# Nanobody design against a cupin type-2 domain-containing protein

The site on this cupin type-2 domain-containing protein posed a mixed chemical problem. Acidic and basic side chains, histidines and exposed backbone groups lay beside hydrophobic residues on the target's strands, so a binder had to cover nonpolar surface while finding partners for the polar groups it buried.

Target sequence: MFGNVKNEAGLLFNKGNFKLVKKILKKDEEIAKHNHEDEEIIFTVLKGKMEMFLNETEKHVLVPGDILHFDGINFINGSALEDSEVSVTLIKK

Starting nanobody (VHH): EVQLVESGGGVVQPGRSLRLSCAASGFTFSAHGMHWVRQAPGKGLEWIGNIHSSGSTKYNPSLKSLVTISRDDSTNTLYLQMNSLRAEDTAIYYCARGGIYFDDDDNKEKYFSWGKGTLVTVSS

Here is the predicted structure of the unmutated complex.
């Protein structure tokens, strides 16, 4: 097969140059403060509403269809303002 | 450096109330949810509840009528009010900061910062 379709939560793709993770969060569940120094991050909201902070200060309230990119040297944290589903792609620099 | 320091523990009689505090430093307290967790002698960890950065709270259903969690972002302090204490509430009480990482396998919340704990003994 030339393509792979996945829709479950968890680590969906893990290749040499990128990982893709789908997360399902209940309202008020949190993304712990962390970073990924060697990666570029693409964060996509699929359902719900997410409140995300870069370096604990730059706030983004994200709705379905919003895509947040950041250099992984920066710290991310946040929480689900509603039941949410997100996709996170981690791309090796 | 992240530091969480619990206080307010001690020996109390059954039926009494006690308020625990957790002083936080080394991070932007107002940007994070916080948890209370306890460990009774010879038992595993028991989640008590949490408070979101907005002030919204959730509790372990078995403890919901006995506890109230609050926060004061101006003093970086987390509180646990416990009422009608019973002998089975004897435990070390911890405040914690946690969540999930993007690349964790199991999507379960984990606690990454912990205090030293404060001992509460409920005894006659």
């Amino acid at each position: 097969m030339f393509g792979n379709v996945k829709n479950e939560a968890g680590l969906l793709f893990n290749k040499g140059n990128f990982k893709l993770v789908k997360k399902i969060l209940k309202k008020d569940e949190e993304i712990a403060k962390h970073n990924h120094e060697d990666e570029e991050i693409i964060f996509t909201v699929l359902k719900g509403k997410m409140e995300m902070f870069l370096n604990e200060t730059e706030k983004h309230v994200l709705v379905p269809g919003d895509i947040l990119h950041f250099d992984g040297i920066n710290f991310i944290n946040g929480s689900a303002l509603e039941d949410s589903e997100v996709s996170v792609t981690l791309i090796k620099k | 450096e992240v530091q969480l320091v619990e206080s307010g523990g001690g020996v109390v009689q059954p039926g009494r109330s006690l308020r625990l505090s957790c002083a936080a430093s080394g991070f932007t307290f107002s940007a994070h949810g916080m948890h209370w967790v306890r460990q009774a002698p010879g038992k595993g960890l028991e989640w008590i509840g949490n408070i979101h950065s907005s002030g919204s709270t959730k509790y372990n259903p078995s403890l919901k009528s006995l506890v109230t969690i609050s926060r004061d972002d101006s003093t970086n302090t987390l509180y646990l009010q416990m009422n009608s204490l019973r002998a089975e509430d004897t435990a070390i009480y911890y405040c914690a900061r946690g969540g999930i990482y993007f690349d964790d396998d199991d999507n379960k919340e984990k606690y990454f910062s912990w205090g030293k704990g404060t001992l509460v003994t409920v005894s006659s």

All structures, and all statements about binding, came from computed predictions of the interface rather than from measurement. Residues are numbered sequentially along each chain, not by an antibody scheme.

In the starting model, binder I100 in CDR3 paired backbone to backbone with target E30 and A32, while binder F102 reached in among hydrophobic residues and histidines. CDR1 met target E30, K33, E56 and N77, and CDR2 met target K27, D28 and S79. Each variant was made from, and compared with, the baseline, meaning the best design up to that point.

## 1. T28→K

With T28→K in CDR1, predicted affinity decreased. The threonine had rested against target E56 and hydrogen-bonded to it through both backbone and side chain. Lysine might seem a natural partner for glutamate, but this variant could not be placed reliably on the target. A short hydroxyl side chain probably suited the spacing better.

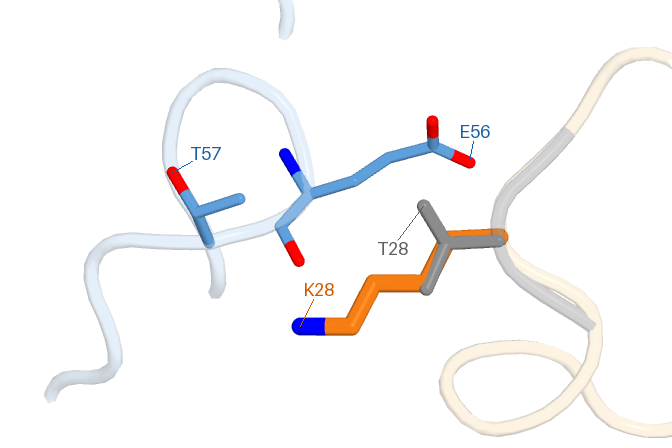
T28→K laid onto the earlier design's pose, with the old side chain in gray, the new one in orange, and target E56 and T57 in blue. These views use one predicted model apiece and draw its polar contacts as dashes; the text follows the consensus of the predictions, so the two can differ.

## 2. Y101→R

The CDR3 change Y101→R was predicted to be highly beneficial, and it entered the baseline. Arginine kept the tyrosine's backbone hydrogen bond to target K23 and its contact with H34, but not the contact with A32. Binder H35 gained a hydrogen bond to target E30, while binder D103 and D105 settled against target H36 and L11, respectively. Losses included the salt bridge from binder D103 to target K19. The positive charge may have helped organize this aspartate-rich loop, although arginine formed no salt bridge with the target.

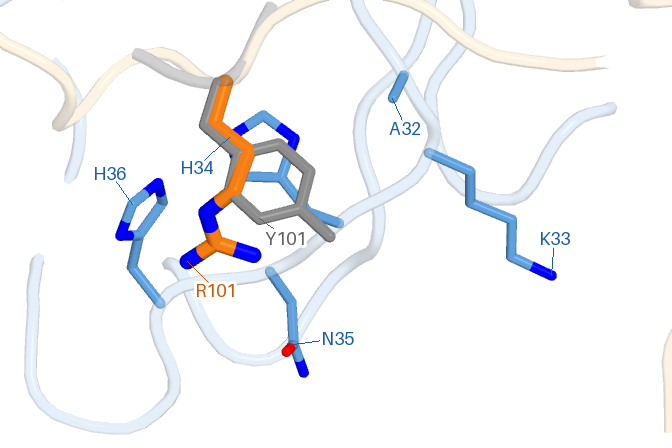
Y101→R beside target A32, K33, H34, N35 and H36.

## 3. R97→F

The modelled interface improved with R97→F, at the base of CDR3, and the change was carried forward. Arginine had only grazed target K33 and E56, and phenylalanine made no consistent contact with the target. Binder N107 also lost a hydrogen bond to the backbone of target I24. The contacts did not explain the gain, which may have arisen within the nanobody.

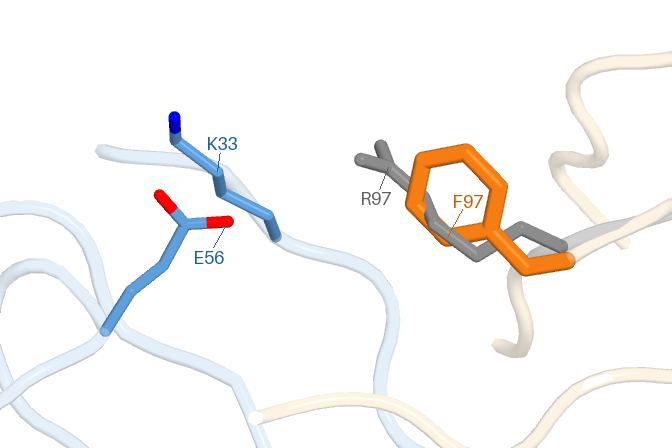
R97→F with target K33 and E56.

## 4. G98→R

G98→R in CDR3 was predicted to be damaging. Glycine had lain just within reach of target E30 and A32, and arginine only brushed E30, without forming a salt bridge. Some contacts appeared elsewhere, but binder A31 left target F53, and the hydrogen bonds from binder H35 to target E30 and binder S53 to target E51 disappeared. This suggested that a side chain here disturbed the seating of the other loops.

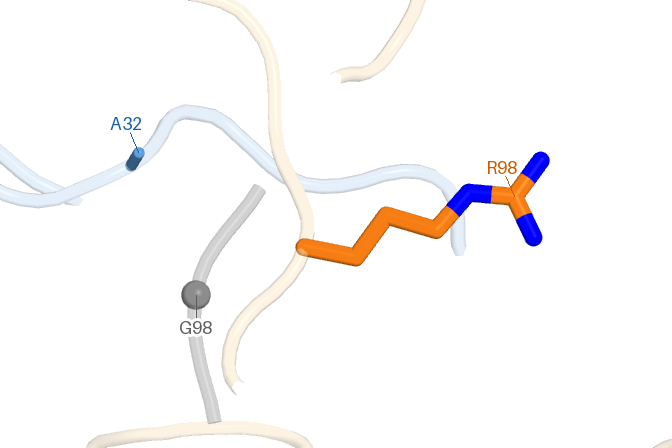
G98→R near target A32.

## 5. H32→Q

Predicted affinity decreased when H32→Q was made in CDR1. Histidine had hydrogen-bonded to target E56 and N77 and lain against N77, whereas glutamine kept only the bond to E56. The flat, rigid ring probably linked these target residues in a way that a flexible amide could not.

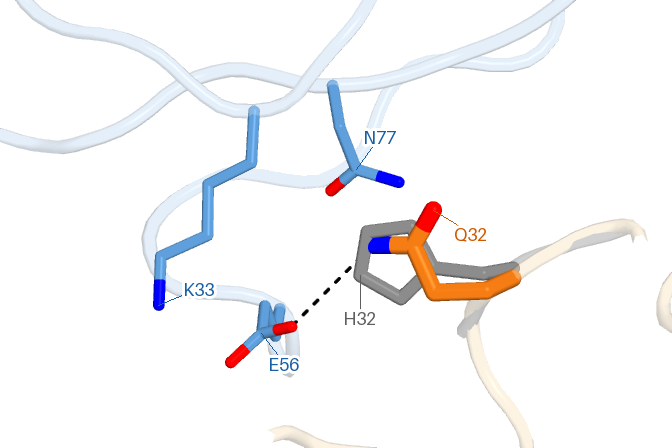
H32→Q with target K33, E56 and N77.

## 6. G98→A

With G98→A in CDR3, the modelled interface deteriorated sharply. Alanine made only marginal contact with target E30. As with arginine, binder D106 gained a backbone hydrogen bond to target K23, while binder A31, H35 and S53 lost their interactions with target F53, E30 and E51. Because a methyl group cost more than arginine had, bulk alone was an unlikely cause. The loop may have depended on glycine's backbone freedom.

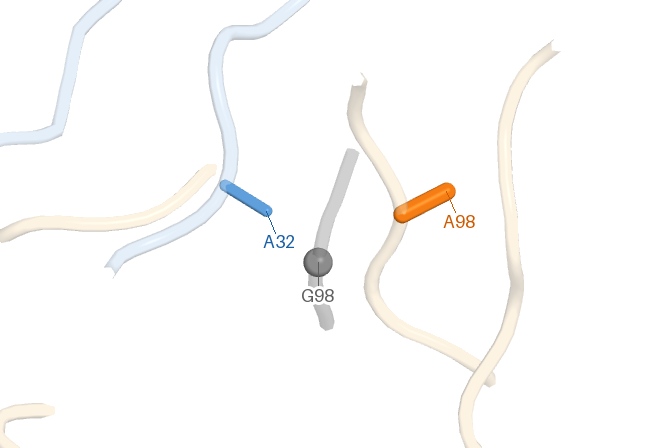
G98→A near target A32.

## 7. R101→K

R101→K in CDR3 was predicted to be neutral, and the baseline kept arginine. Lysine reproduced both the backbone hydrogen bond to target K23 and the contact with target H34. What the two residues share, a long aliphatic stem ending in a positive charge, apparently mattered more than the particular end group.

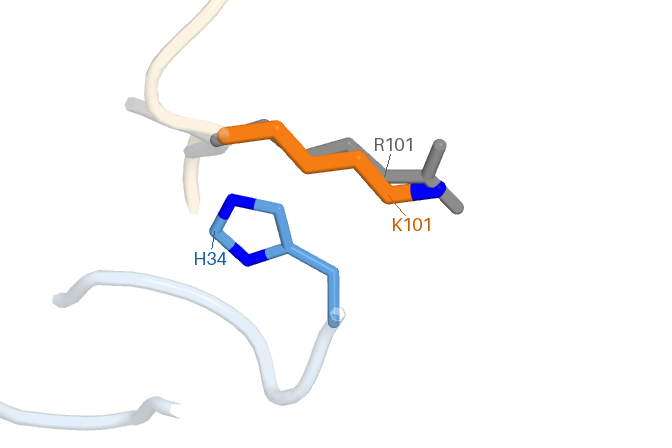
R101→K beside target H34.

## 8. G99→M

G99→M in CDR3 brought a large decrease in predicted affinity. Glycine had skimmed target E30, I31 and A32, immediately before the backbone pairing made by binder I100. The methionine variant had no dependable binding geometry, plausibly because its side chain prevented that close approach.

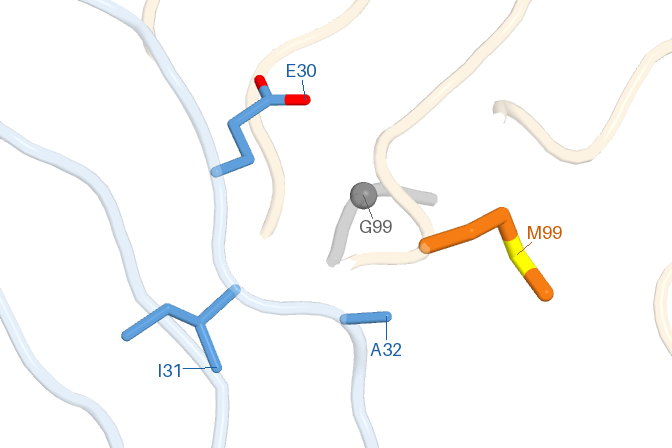
G99→M with target E30, I31 and A32.

## 9. F27→H

The CDR1 change F27→H was predicted to be deleterious. Both residues made only glancing contact with target E56, so the contacts offered no explanation. Phenylalanine at this position commonly supports CDR1 from within, and a more polar ring may have done so less well.

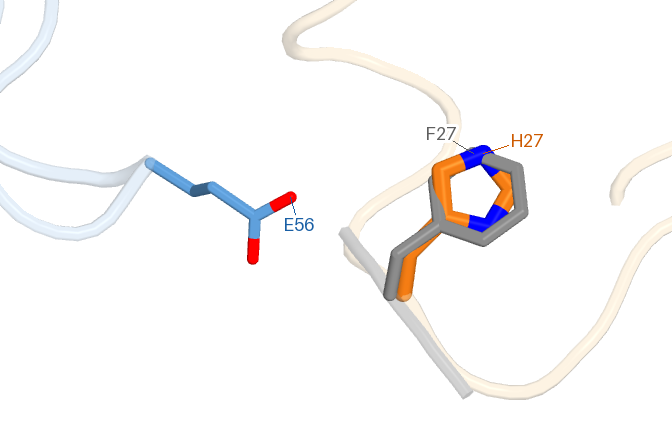
F27→H near target E56.

## 10. G99→I

G99→I in CDR3 was predicted to be severely damaging. Where glycine had lain alongside target E30, I31 and A32, isoleucine left the complex without a trustworthy arrangement. Its branched side chain adds bulk and restricts the backbone, and either could have hindered the neighbouring pairing.

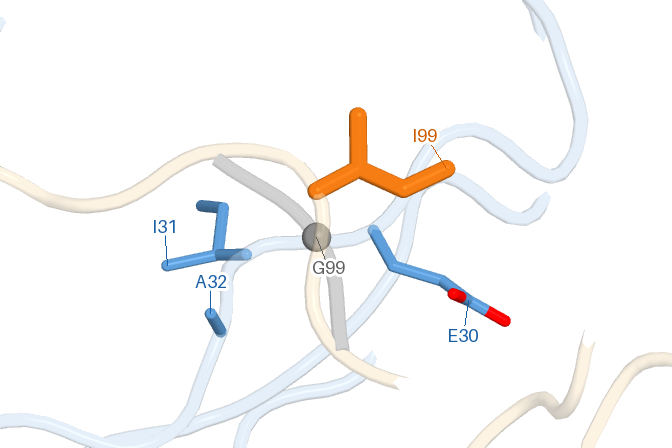
G99→I with target E30, I31 and A32.

## 11. G99→D

The modelled interface deteriorated greatly with G99→D in CDR3. Again, the nanobody's position on the target was uncertain. Repulsion from target E30 may have contributed, but uncharged methionine and isoleucine had fared similarly. The simpler inference was that this position needed the small size or flexibility of glycine.

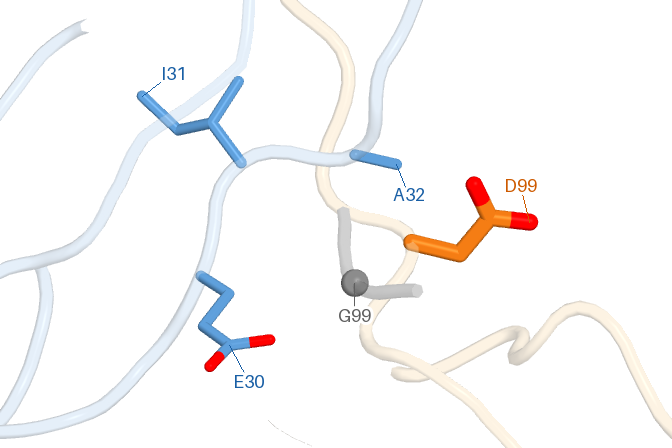
G99→D with target E30, I31 and A32.

## 12. F102→I

With F102→I in CDR3, predicted affinity increased substantially, and this variant became the baseline. Phenylalanine had contacted target I31, H34, F43, M52, I76 and V88. Isoleucine retained I31, H34, V88 and the backbone hydrogen bond to H34, added H36, and gave up the others.

Nearby, binder I100 gained contact with target E29, and binder D103 and D106 formed backbone hydrogen bonds to target K19 and K23, although binder G33 lost its bond to target E30. The smaller hydrophobic side chain may have let the surrounding loop sit better, outweighing its shorter reach.

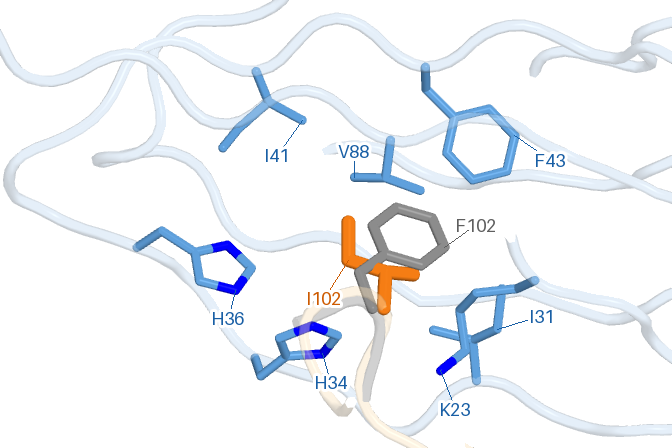
F102→I among target K23, I31, H34, H36, I41, F43 and V88.

## 13. Y111→I

Y111→I, late in CDR3, was predicted to be deleterious. Isoleucine sat against target A32, which tyrosine had scarcely reached, and binder D104 gained a salt bridge to target K23. However, binder H35 and I100 no longer leaned on target E30 and E29, and binder D106 lost its backbone bond to K23. The closer local contact seemed to come at the expense of the wider fit.

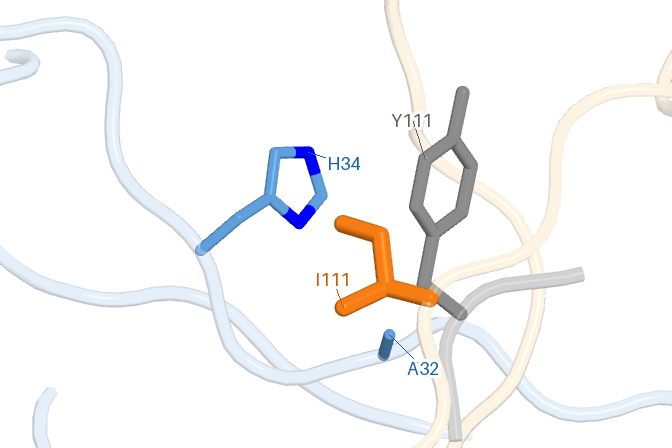
Y111→I with target A32 and H34.

## 14. D104→P

Predicted affinity decreased with D104→P in CDR3. Proline gained contacts with target L11, K19 and V21, but the aspartate's backbone hydrogen bond to target K23 was gone. Neighbouring binder D103 also lost its backbone bond to K19 and its contact with target L90. Proline's constrained ring probably reshaped a stretch that bound largely through its main chain.

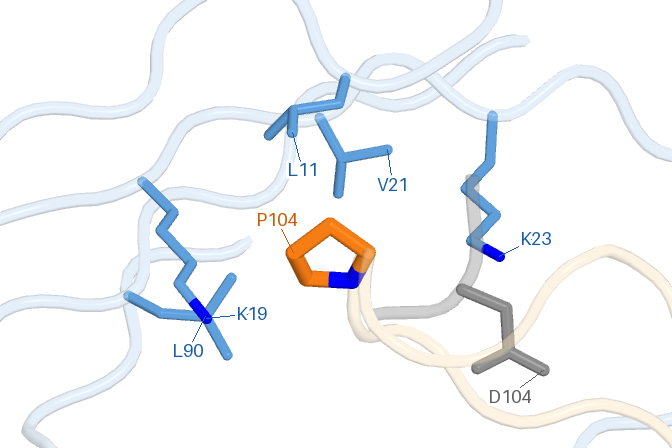
D104→P among target L11, K19, V21, K23 and L90.

## 15. R101→G

The CDR3 change R101→G was predicted to be strongly damaging. Glycine made a backbone hydrogen bond to target K23 but could not replace arginine's contact with target H34. Among other shifts, binder H35, I100 and D103 lost interactions with target E30, E29 and K19. Tyrosine, arginine and lysine had all lain against H34, suggesting that a side chain there helped steady the loop.

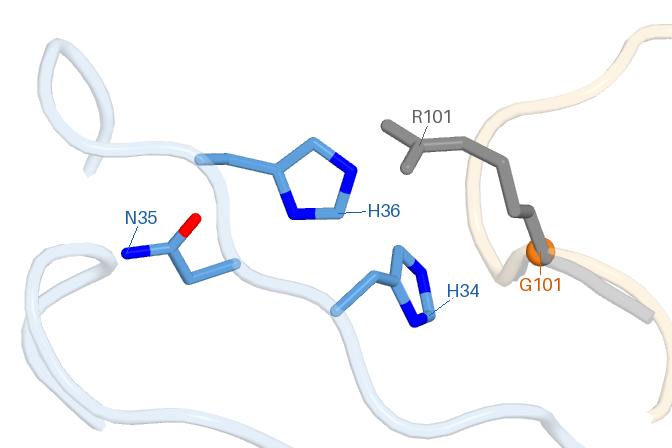
R101→G beside target H34, N35 and H36.

## 16. G98→A

G98→A, now made in the baseline carrying I102, decreased predicted affinity steeply. Like glycine, alanine made only faint contact with target E30 and A32. Binder H52 and I100 gained contacts with target D28 and L25, but binder A31 drew away from target E56, and binder H32 and H35 lost hydrogen bonds to target N77 and E30. That H35 bond vanished with every replacement of G98, suggesting that this glycine helped keep CDR1 engaged.

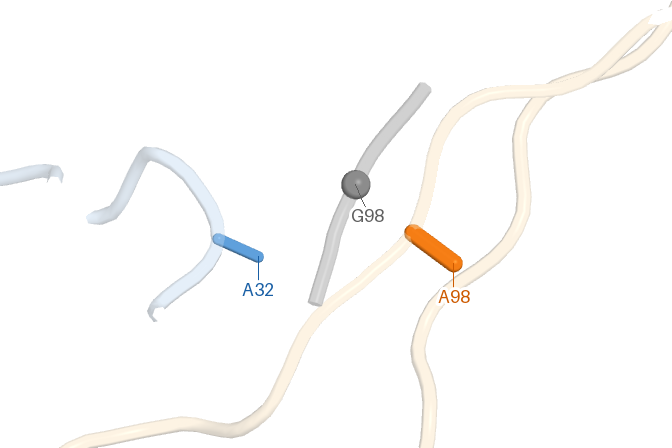
G98→A with target A32.

## The resulting design

The best design combined R97→F, Y101→R and F102→I. Its interface was modelled with confidence, and its predicted affinity was far above that of the start.

Final sequence: EVQLVESGGGVVQPGRSLRLSCAASGFTFSAHGMHWVRQAPGKGLEWIGNIHSSGSTKYNPSLKSLVTISRDDSTNTLYLQMNSLRAEDTAIYYCAFGGIRIDDDDNKEKYFSWGKGTLVTVSS

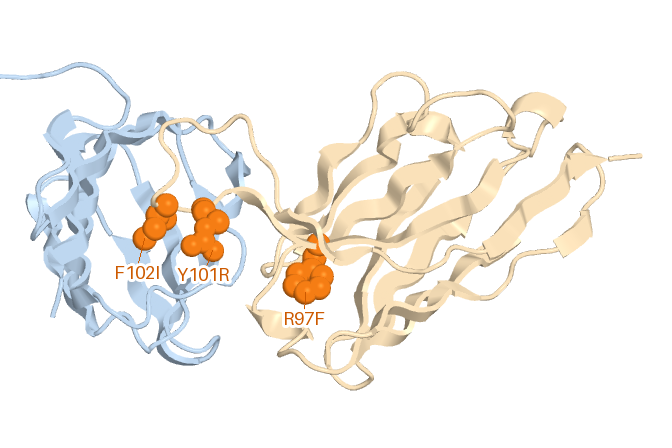
The final complex, with the target in pale blue, the binder in pale orange, and the side chains changed by R97→F, Y101→R and F102→I as orange spheres.

## What this target wants from a binder

The predictions favored a CDR3 that lay close against the target, with binder I100 pairing with the backbone of target E30 and A32. They preferred a long, positively charged residue at binder position 101, against target H34, and the compact hydrophobe isoleucine over phenylalanine at 102, among target I31, H34, H36 and V88. Binder D103, D104 and D106 added backbone hydrogen bonds to target K19 and K23. Phenylalanine was preferred to arginine at binder position 97, for reasons the contacts did not reveal.

Around this core, the models favored binder T28, with its short hydroxyl side chain at target E56, and binder H32, with its ring bridging E56 and N77. Binder H35, H52 and S53 hydrogen-bonded to target E30, S79 and E51, while binder K58 and K110 formed salt bridges with target D28 and E29.

The predictions argued most strongly against replacing binder G98 or G99, or removing the side chain at 101. They also disfavored histidine at binder position 27, lysine at 28, glutamine at 32, proline at 104 and isoleucine at 111. Extra local packing was not favored when it came with a disrupted backbone hydrogen-bond network along CDR3.